Point mutations in a helical minibinder against an acyl-CoA transferase

The starting design was a 77-residue minibinder that laid two helices against a largely helical surface of an acyl-CoA transferase from Gammaproteobacteria. All structures and binding effects described here were computed, not measured.

Target sequence: MHPQRVVVVPRSRFRVLSTYLMLVSASIFAEQAPIPAEAPIPIVPSETRFEPSANGYVARIELNSPEEIRRALLRAEEFHSRFPSQSAEAPLAMVLHGPEVAIFLKENYAEHKDIVDLAARLSAFELIDIKVCRTRMGVLGRAPTELVPFVGTVPFGPLEIDRLLKQEKFVYF

Starting design: MSEEEKEEYRETLETQRKFIKEAIRRIENYIEIIKELAALGGSGKKDYKKLEKKYKKFLKSVKKVLEVYNEMLEELQ

This is the structural model for those sequences.
Amino acid sequence: MHPQRVVVVPRSRFRVLSTYLMLVSASIFAEQAPIPAEAPIPIVPSETRFEPSANGYVARIELNSPEEIRRALLRAEEFHSRFPSQSAEAPLAMVLHGPEVAIFLKENYAEHKDIVDLAARLSAFELIDIKVCRTRMGVLGRAPTELVPFVGTVPFGPLEIDRLLKQEKFVYF
Amino acid sequence: MSEEEKEEYRETLETQRKFIKEAIRRIENYIEIIKELAALGGSGKKDYKKLEKKYKKFLKSVKKVLEVYNEMLEELQ
Repeated sequence: MHPQRVVVVPRSRFRVLSTYLMLVSASIFAEQAPIPAEAPIPIVPSETRFEPSANGYVARIELNSPEEIRRALLRAEEFHSRFPSQSAEAPLAMVLHGPEVAIFLKENYAEHKDIVDLAARLSAFELIDIKVCRTRMGVLGRAPTELVPFVGTVPFGPLEIDRLLKQEKFVYF
Repeated sequence: MSEEEKEEYRETLETQRKFIKEAIRRIENYIEIIKELAALGGSGKKDYKKLEKKYKKFLKSVKKVLEVYNEMLEELQ
């Protein structure tokens, strides 16, 4: 497609279209506070964490803590805010397989409201794909229907992470 | 405008319309999620009913944008 063609839209229709497209983008990202800068430079460059050659990104969750999950969600939000064209080409994934899966149980929503609300918005706009391990759910005695509506499942979380890294060529973010 | 130029313009509008339809779908998904979360939690700093109204109003506005694209594409047939 040669870009010499300008979409001919009457000025009044153009202003409506531009305003609404800007509002969609601003609404998605404007409700979150920026992450405080604790380290000046070597940790901040999101571009280093989001390599252009990667087919996608999977969250590194090692301590199985709510704070790790929150920080990963904030990094995903920042990625989409700062690099919208790159983020449109690269899926972000979060696969939980430890006791922290309980954060996304409906009955625990009030306790983890801030994390779950952020995850809900990012998931609804398809900015991150959040799945929990069905094996871990079985250990907890919980069914997938007890999860909040936007969280999916995989049969075995560690295998899915391995598949993403080795077969899909995802990298950690 | 030549037939080739008209066809390229139409294809551009159709691509933009597809993007608008996708945005509508994602906004609708979020509204449904807001309703389900509201049923789980009580009131607090977040007013889920106000948030739902905000996004329903936004959805209505984006649907008006879709109508504009439908009209432009109909004019090119």

On the binder's first helix, Arg26, Ile27 and Tyr30 gathered around target Phe125, and Arg25 and Arg26 formed salt bridges with target Glu126. Farther along, binder Ile33, Glu36, Leu37 and Leu40 covered a surface that included target Phe150, Pro149, Tyr109 and Lys106. On the second helix, binder Tyr48 made hydrogen bonds beside this surface, while later residues reached the target's N-terminal region between Arg13 and Glu31. Each mutant was made from the best design so far, and only predicted improvements were carried forward.

1. D47E lengthened an acidic side chain on the second helix that had no stable contact with the target. Relative to the starting design, the mutation seemed to leave predicted complex formation unaffected. The binder shifted, but Glu47 likewise found no partner, which probably explains why the extra length mattered little.

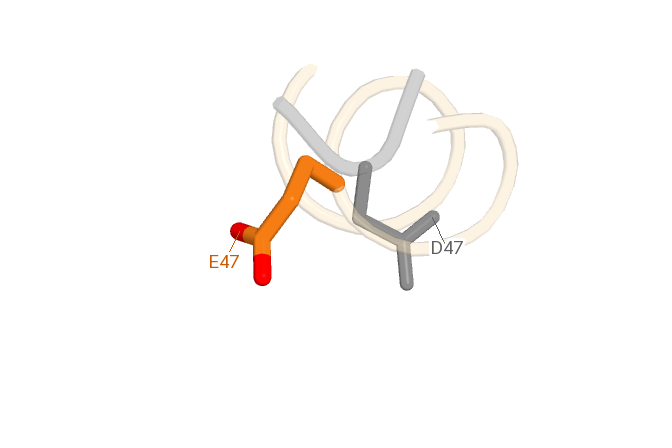
D47E, with the old side chain in gray and the new in orange; target residues, blue in close-ups, are too distant to be drawn here. Here and below, any dashes link polar atoms that lie close in one sampled model; the text goes by what most predictions agree on, which may be fewer bonds.

2. Y30M placed methionine on the first helix, where tyrosine had rested against target Arg121, Ala124 and Phe125. Under this mutation, the predicted affinity moved sharply downward. The binder could no longer be placed reliably, suggesting that a slim, flexible side chain could not replace the broad aromatic ring.

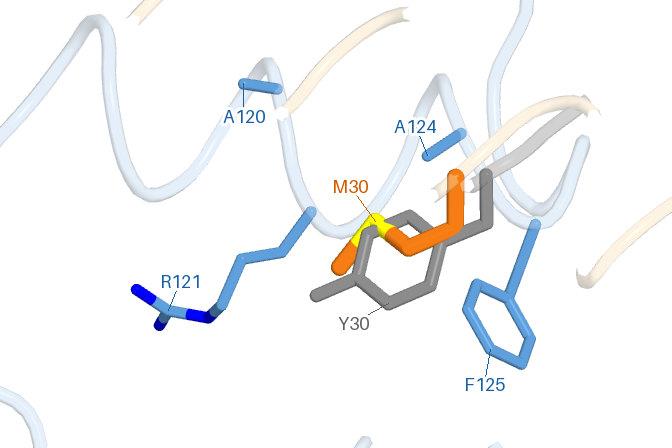
Y30M with target Ala120, Arg121, Ala124 and Phe125.

3. L40D introduced a short acid in place of the first-helix leucine that lay against target Lys106 and Tyr109. Adding it to the binder was expected to make binding much weaker. No trustworthy arrangement of the complex emerged. Leucine had probably covered the tyrosine ring and the hydrocarbon stem of the lysine, a role poorly suited to a carboxylate.

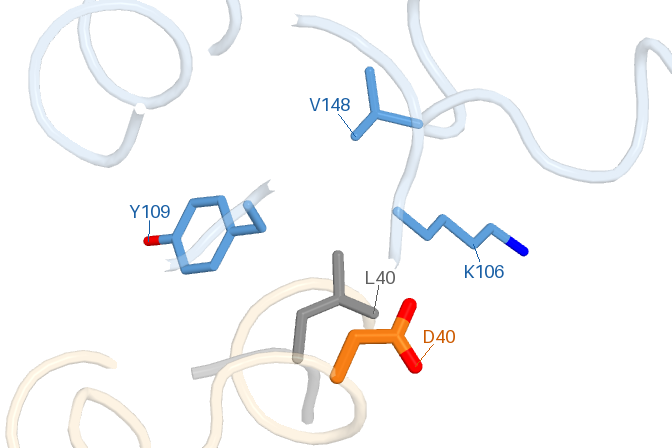
L40D with target Lys106, Tyr109 and Val148.

4. F58I exchanged a second-helix ring, in contact with target Leu23 and Val24, for a smaller branched side chain. Computation gave essentially unaltered binding. Ile58 only grazed target Ser27, so the phenylalanine's contacts appeared dispensable.

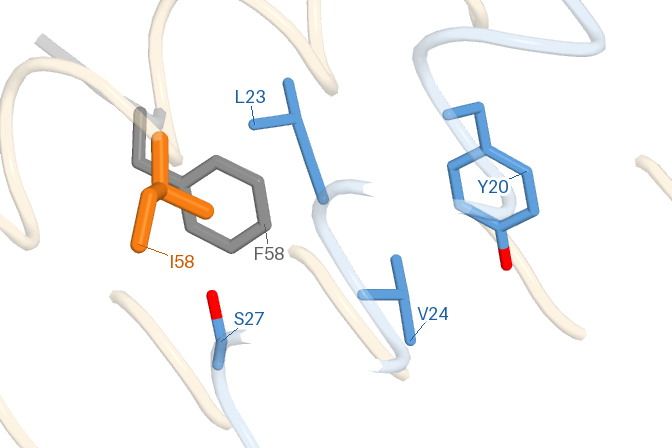
F58I with target Tyr20, Leu23, Val24 and Ser27.

5. L13Y put an aromatic ring early in the first helix, where leucine had made no persistent target contact. The mutant's predicted affinity was roughly at parity with the starting design. Tyr13 brushed target Val9, while binder Phe58 lost its contact with target Leu23. Both changes may have been too peripheral to matter.

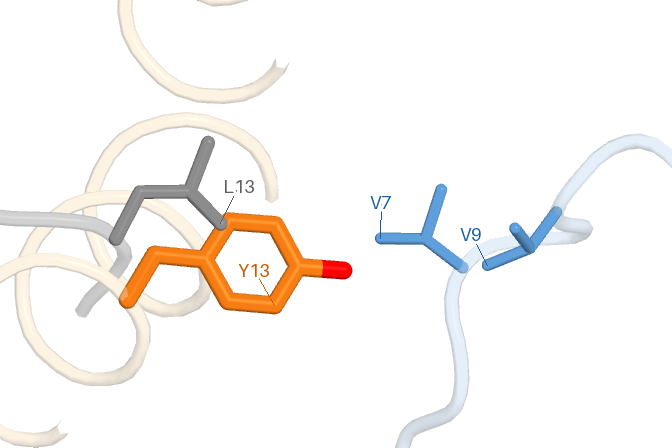
L13Y with target Val7 and Val9.

6. L51K placed a positive charge at a second-helix position with no regular partner on the target. This mutant was predicted to bind about as tightly as the starting design. Lys51 also remained unengaged, apparently gaining nothing from its charge, although binder Tyr55 settled against target Glu31.

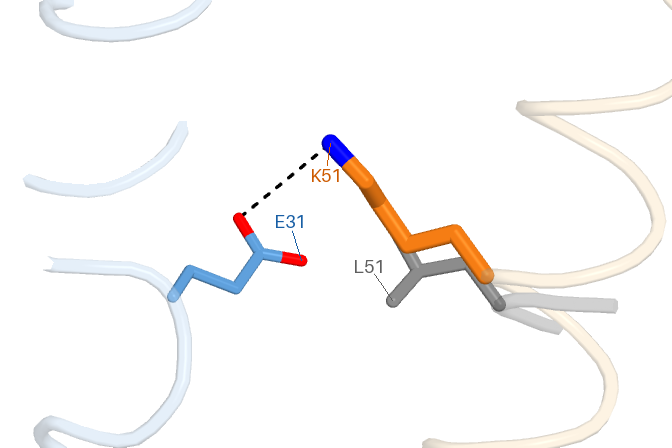
L51K with target Glu31.

7. A23L enlarged a first-helix alanine that had no lasting contact with the target. Relative to the starting design, the mutation seemed to favor complex formation in the prediction, and it was carried forward. Binder Leu23 reached target Val24 and Phe125, probably filling a hydrophobic gap that a methyl group could not span. Binder Tyr55 also gained contact with target Glu31, and binder Phe58 traded target Leu23 for Ile28.

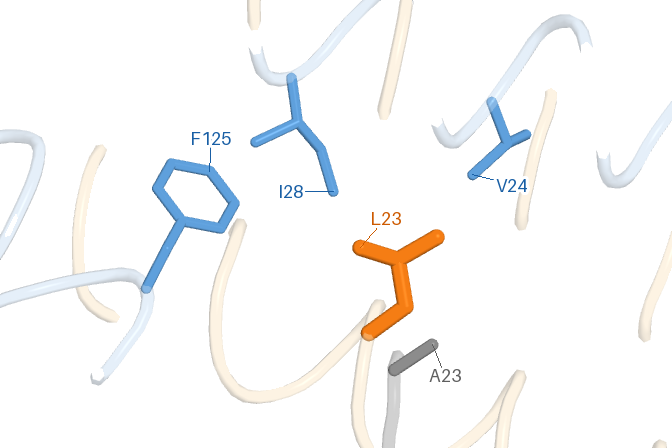
A23L with target Val24, Ile28 and Phe125.

8. L40R, made on the A23L design, substituted a long, basic side chain for the leucine beside target Lys106 and Tyr109. Under this mutation, the modelled affinity fell steeply. The binder's placement became uncertain. As with aspartate, the likely cost was putting a charge where nonpolar packing had been.

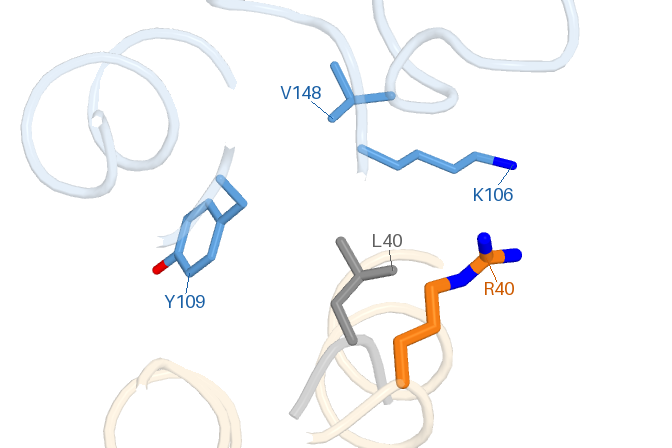
L40R with target Lys106, Tyr109 and Val148.

9. L51W brought a bulky ring to the second-helix site where leucine now lightly touched target Glu31. Adding it was expected to make binding no different. Trp51 lay against target Asp117 and binder Tyr30 reached target Ala120, but binder Tyr48 lost its hydrogen bond to target Lys113. The gains and the loss may have cancelled.

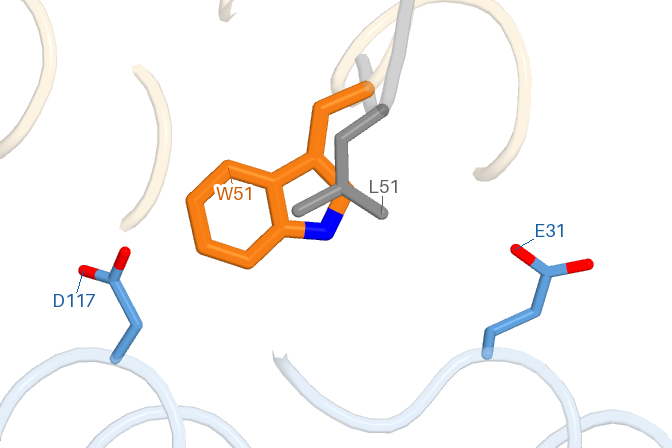
L51W with target Glu31 and Asp117.

10. E36A trimmed the first-helix glutamate that leaned on target Pro149. Computed binding was about unaltered. Ala36 kept only a glancing contact with the proline, suggesting that the long acid had contributed little. Binder Tyr55 also drew away from target Glu31 and Phe125, and binder Met72 from target Leu17, without evident cost.

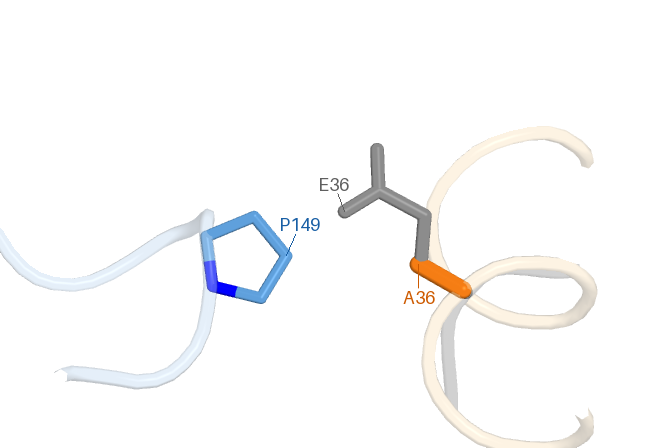
E36A with target Pro149.

11. F19M replaced a first-helix phenylalanine that had no consistent target contact. Predicted affinity stayed near parity with the A23L design. The binder moved, bringing its Met19 and Ile20 against target Tyr20. Meanwhile binder Phe58 exchanged target Val24 and Ile28 for Leu23, and binder Tyr55 left target Glu31. Packing seemed to have been redistributed without being improved.

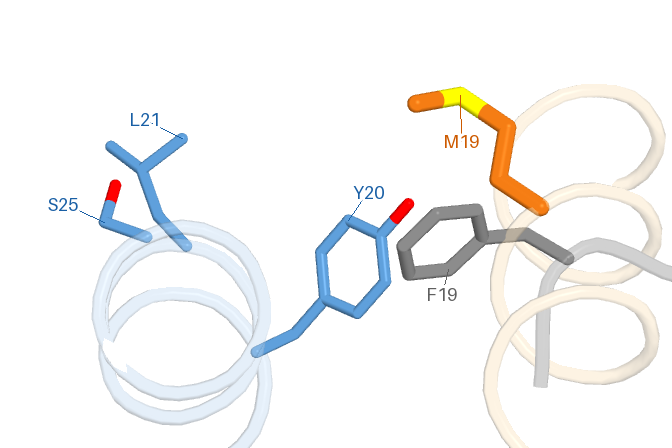
F19M with target Tyr20, Leu21 and Ser25.

12. L40E put an acid longer than aspartate in place of the leucine contacting target Lys106 and Tyr109. This mutant was predicted to bind far less tightly than the best design so far. No dependable model of the complex resulted. Aspartate, arginine and glutamate had fared alike, pointing to a need for hydrophobic surface that neither sign of charge could meet.

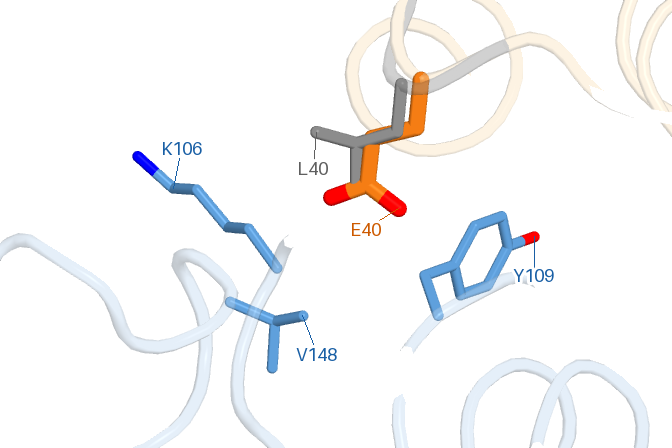
L40E, laid onto the earlier design's pose, with target Lys106, Tyr109 and Val148.

13. Y55E exchanged the second-helix tyrosine lying against target Glu31 and Phe125 for an acid. Relative to the best design so far, it seemed to disfavor complex formation in the model. Glu55 gave up the ring's packing and sat near the like charge of target Glu31, and either could have contributed. Elsewhere, binder Met1 and Phe19 met target Val7 and Val24, respectively, while binder Phe58 lost target Ile28.

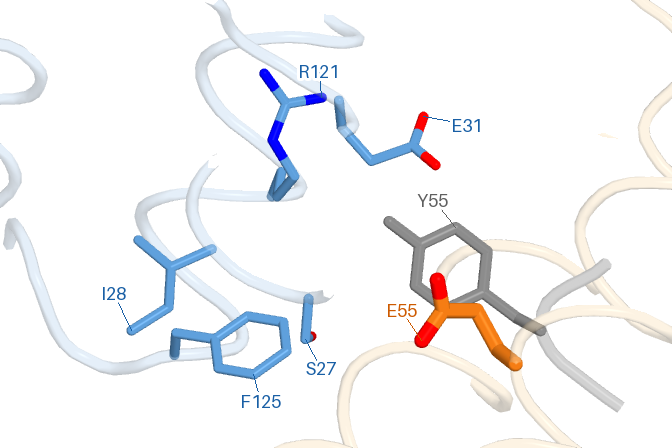
Y55E with target Ser27, Ile28, Glu31, Arg121 and Phe125.

14. Y55R replaced the same tyrosine, beside target Glu31 and Phe125, with a positive residue. Under this mutation, the computed affinity moved far downward. This happened although Arg55 formed a salt bridge with target Glu31, and binder Met1 and Tyr48 gained packing against target Val7 and Asp117, respectively. Loss of the aromatic ring could account for both mutants at position 55, though the contacts did not explain why arginine fared so poorly.

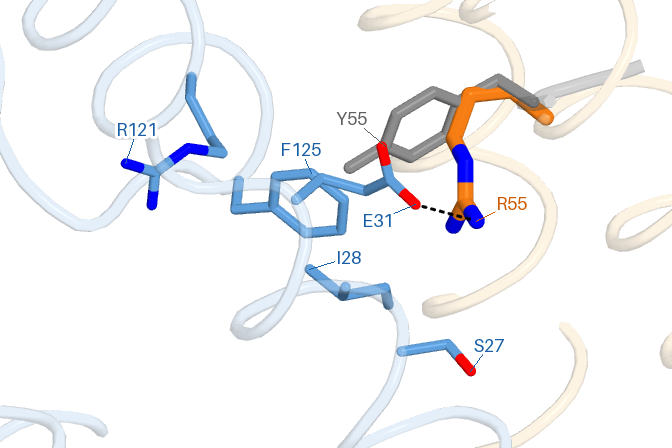
Y55R with target Ser27, Ile28, Glu31, Arg121 and Phe125.

15. N29R gave length and charge to a first-helix residue that had just reached target Ala124. Adding it was expected to make little difference to binding. Arg29 rested more fully on that alanine, while binder Glu75 lost a salt bridge with target Arg13, perhaps offsetting any benefit.

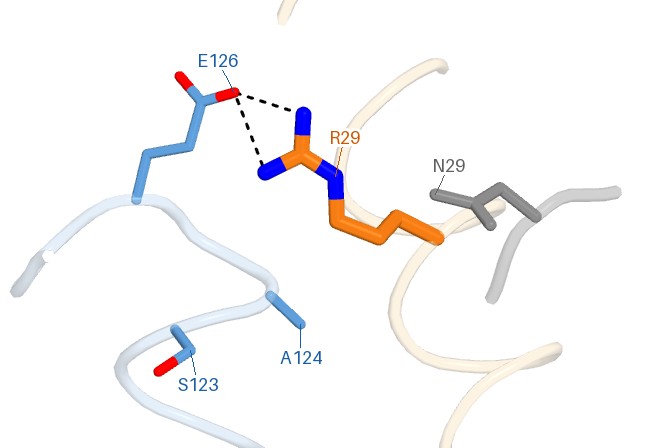
N29R with target Ser123, Ala124 and Glu126.

16. Y48N shortened the second-helix residue that hydrogen-bonded to target Tyr109, Lys113 and Asp117 and lay along Lys113. Computation indicated tighter binding, and the mutation was retained alongside A23L. Asn48 kept the bonds to target Tyr109 and Lys113. The binder shifted, so that its Tyr30 reached target Ala120 and its Leu37 reached target Val148, while its Phe58, Val65 and Met72 left target Val24, Tyr20 and Leu17, respectively. The compact amide may have let the first helix seat more closely.

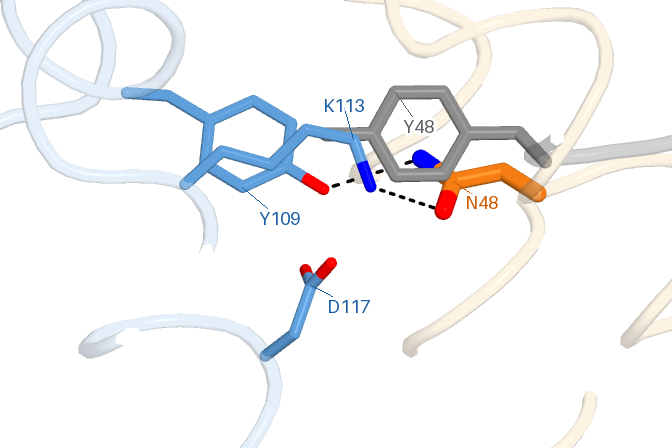
Y48N with target Tyr109, Lys113 and Asp117.

17. F58L, made on the A23L/Y48N design, replaced a second-helix phenylalanine that by then had no stable target contact. The predicted result was approximate parity in affinity. Leu58 met target Ile28 as the binder shifted, but, as with isoleucine, the choice of nonpolar side chain here seemed to matter little.

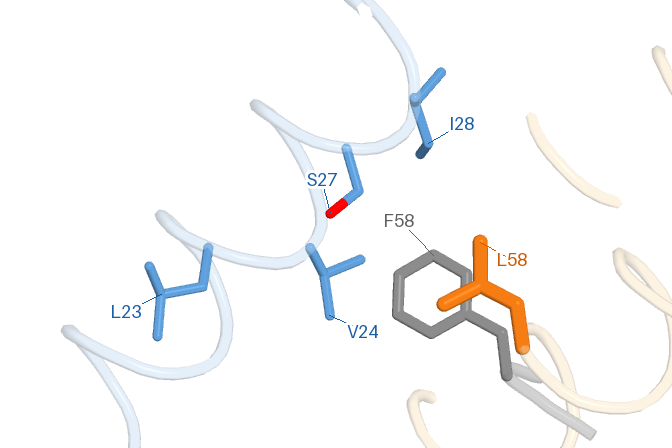
F58L with target Leu23, Val24, Ser27 and Ile28.

18. M72V placed a short, branched residue near the end of the second helix, where methionine no longer engaged the target. This mutant was predicted to bind about as tightly as the best design so far. The binder moved and Val72 contacted target Leu17, suggesting that packing at this outlying site added little.

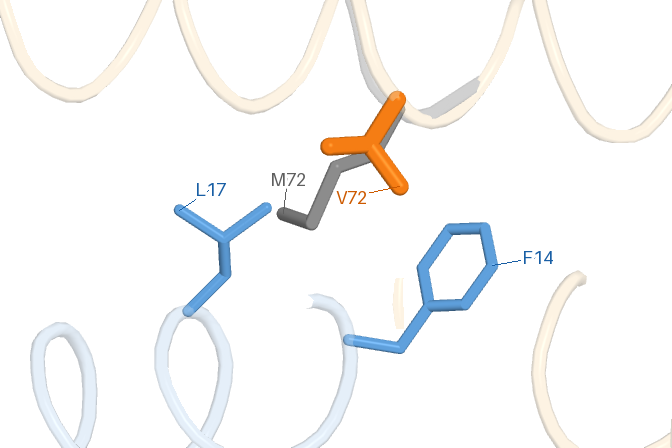
M72V, with the old binder laid onto the new pose, beside target Phe14 and Leu17.

The best design overall was A23L/Y48N. It was predicted to bind far better than the starting design, and its interface was modelled with confidence.

Final design: MSEEEKEEYRETLETQRKFIKELIRRIENYIEIIKELAALGGSGKKDNKKLEKKYKKFLKSVKKVLEVYNEMLEELQ

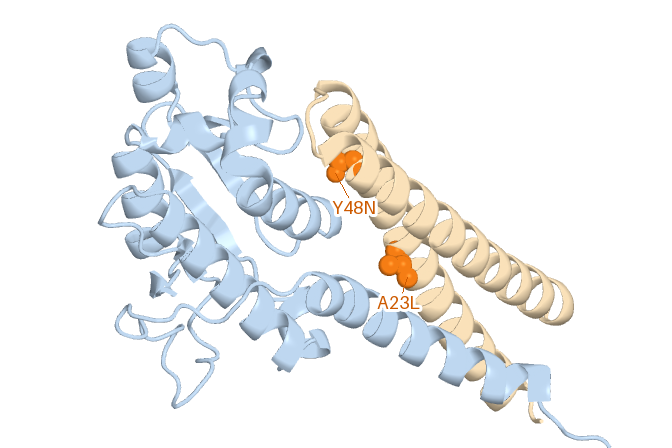
The final complex, with the target in pale blue, the binder in pale orange and the A23L/Y48N side chains as orange spheres.

Against this target, the predictions favored a binder anchored by its first helix, with aromatic Tyr30 against target Ala120, Arg121, Ala124 and Phe125, and hydrophobic Leu40 against target Lys106 and Tyr109. Binder Ile27, Ile33 and Leu37 extended this nonpolar face, and binder Arg25 and Arg26 paired with target Glu126, although none of these was tested by mutation. Leucine was preferred to alanine at binder position 23, but its initial contacts were not evident in the final complex. On the second helix, the models favored a small hydrogen-bonding residue at position 48, facing target Tyr109 and Lys113, and an aromatic ring at position 55, near target Phe125.

The predictions argued against methionine at binder position 30 and against either charge at positions 40 and 55, even where an oppositely charged target residue lay close by. The substitutions tried at binder positions 13, 19, 29, 36, 47, 51, 58 and 72 left computed binding about unchanged, so an added contact was not in itself a sign of a better design.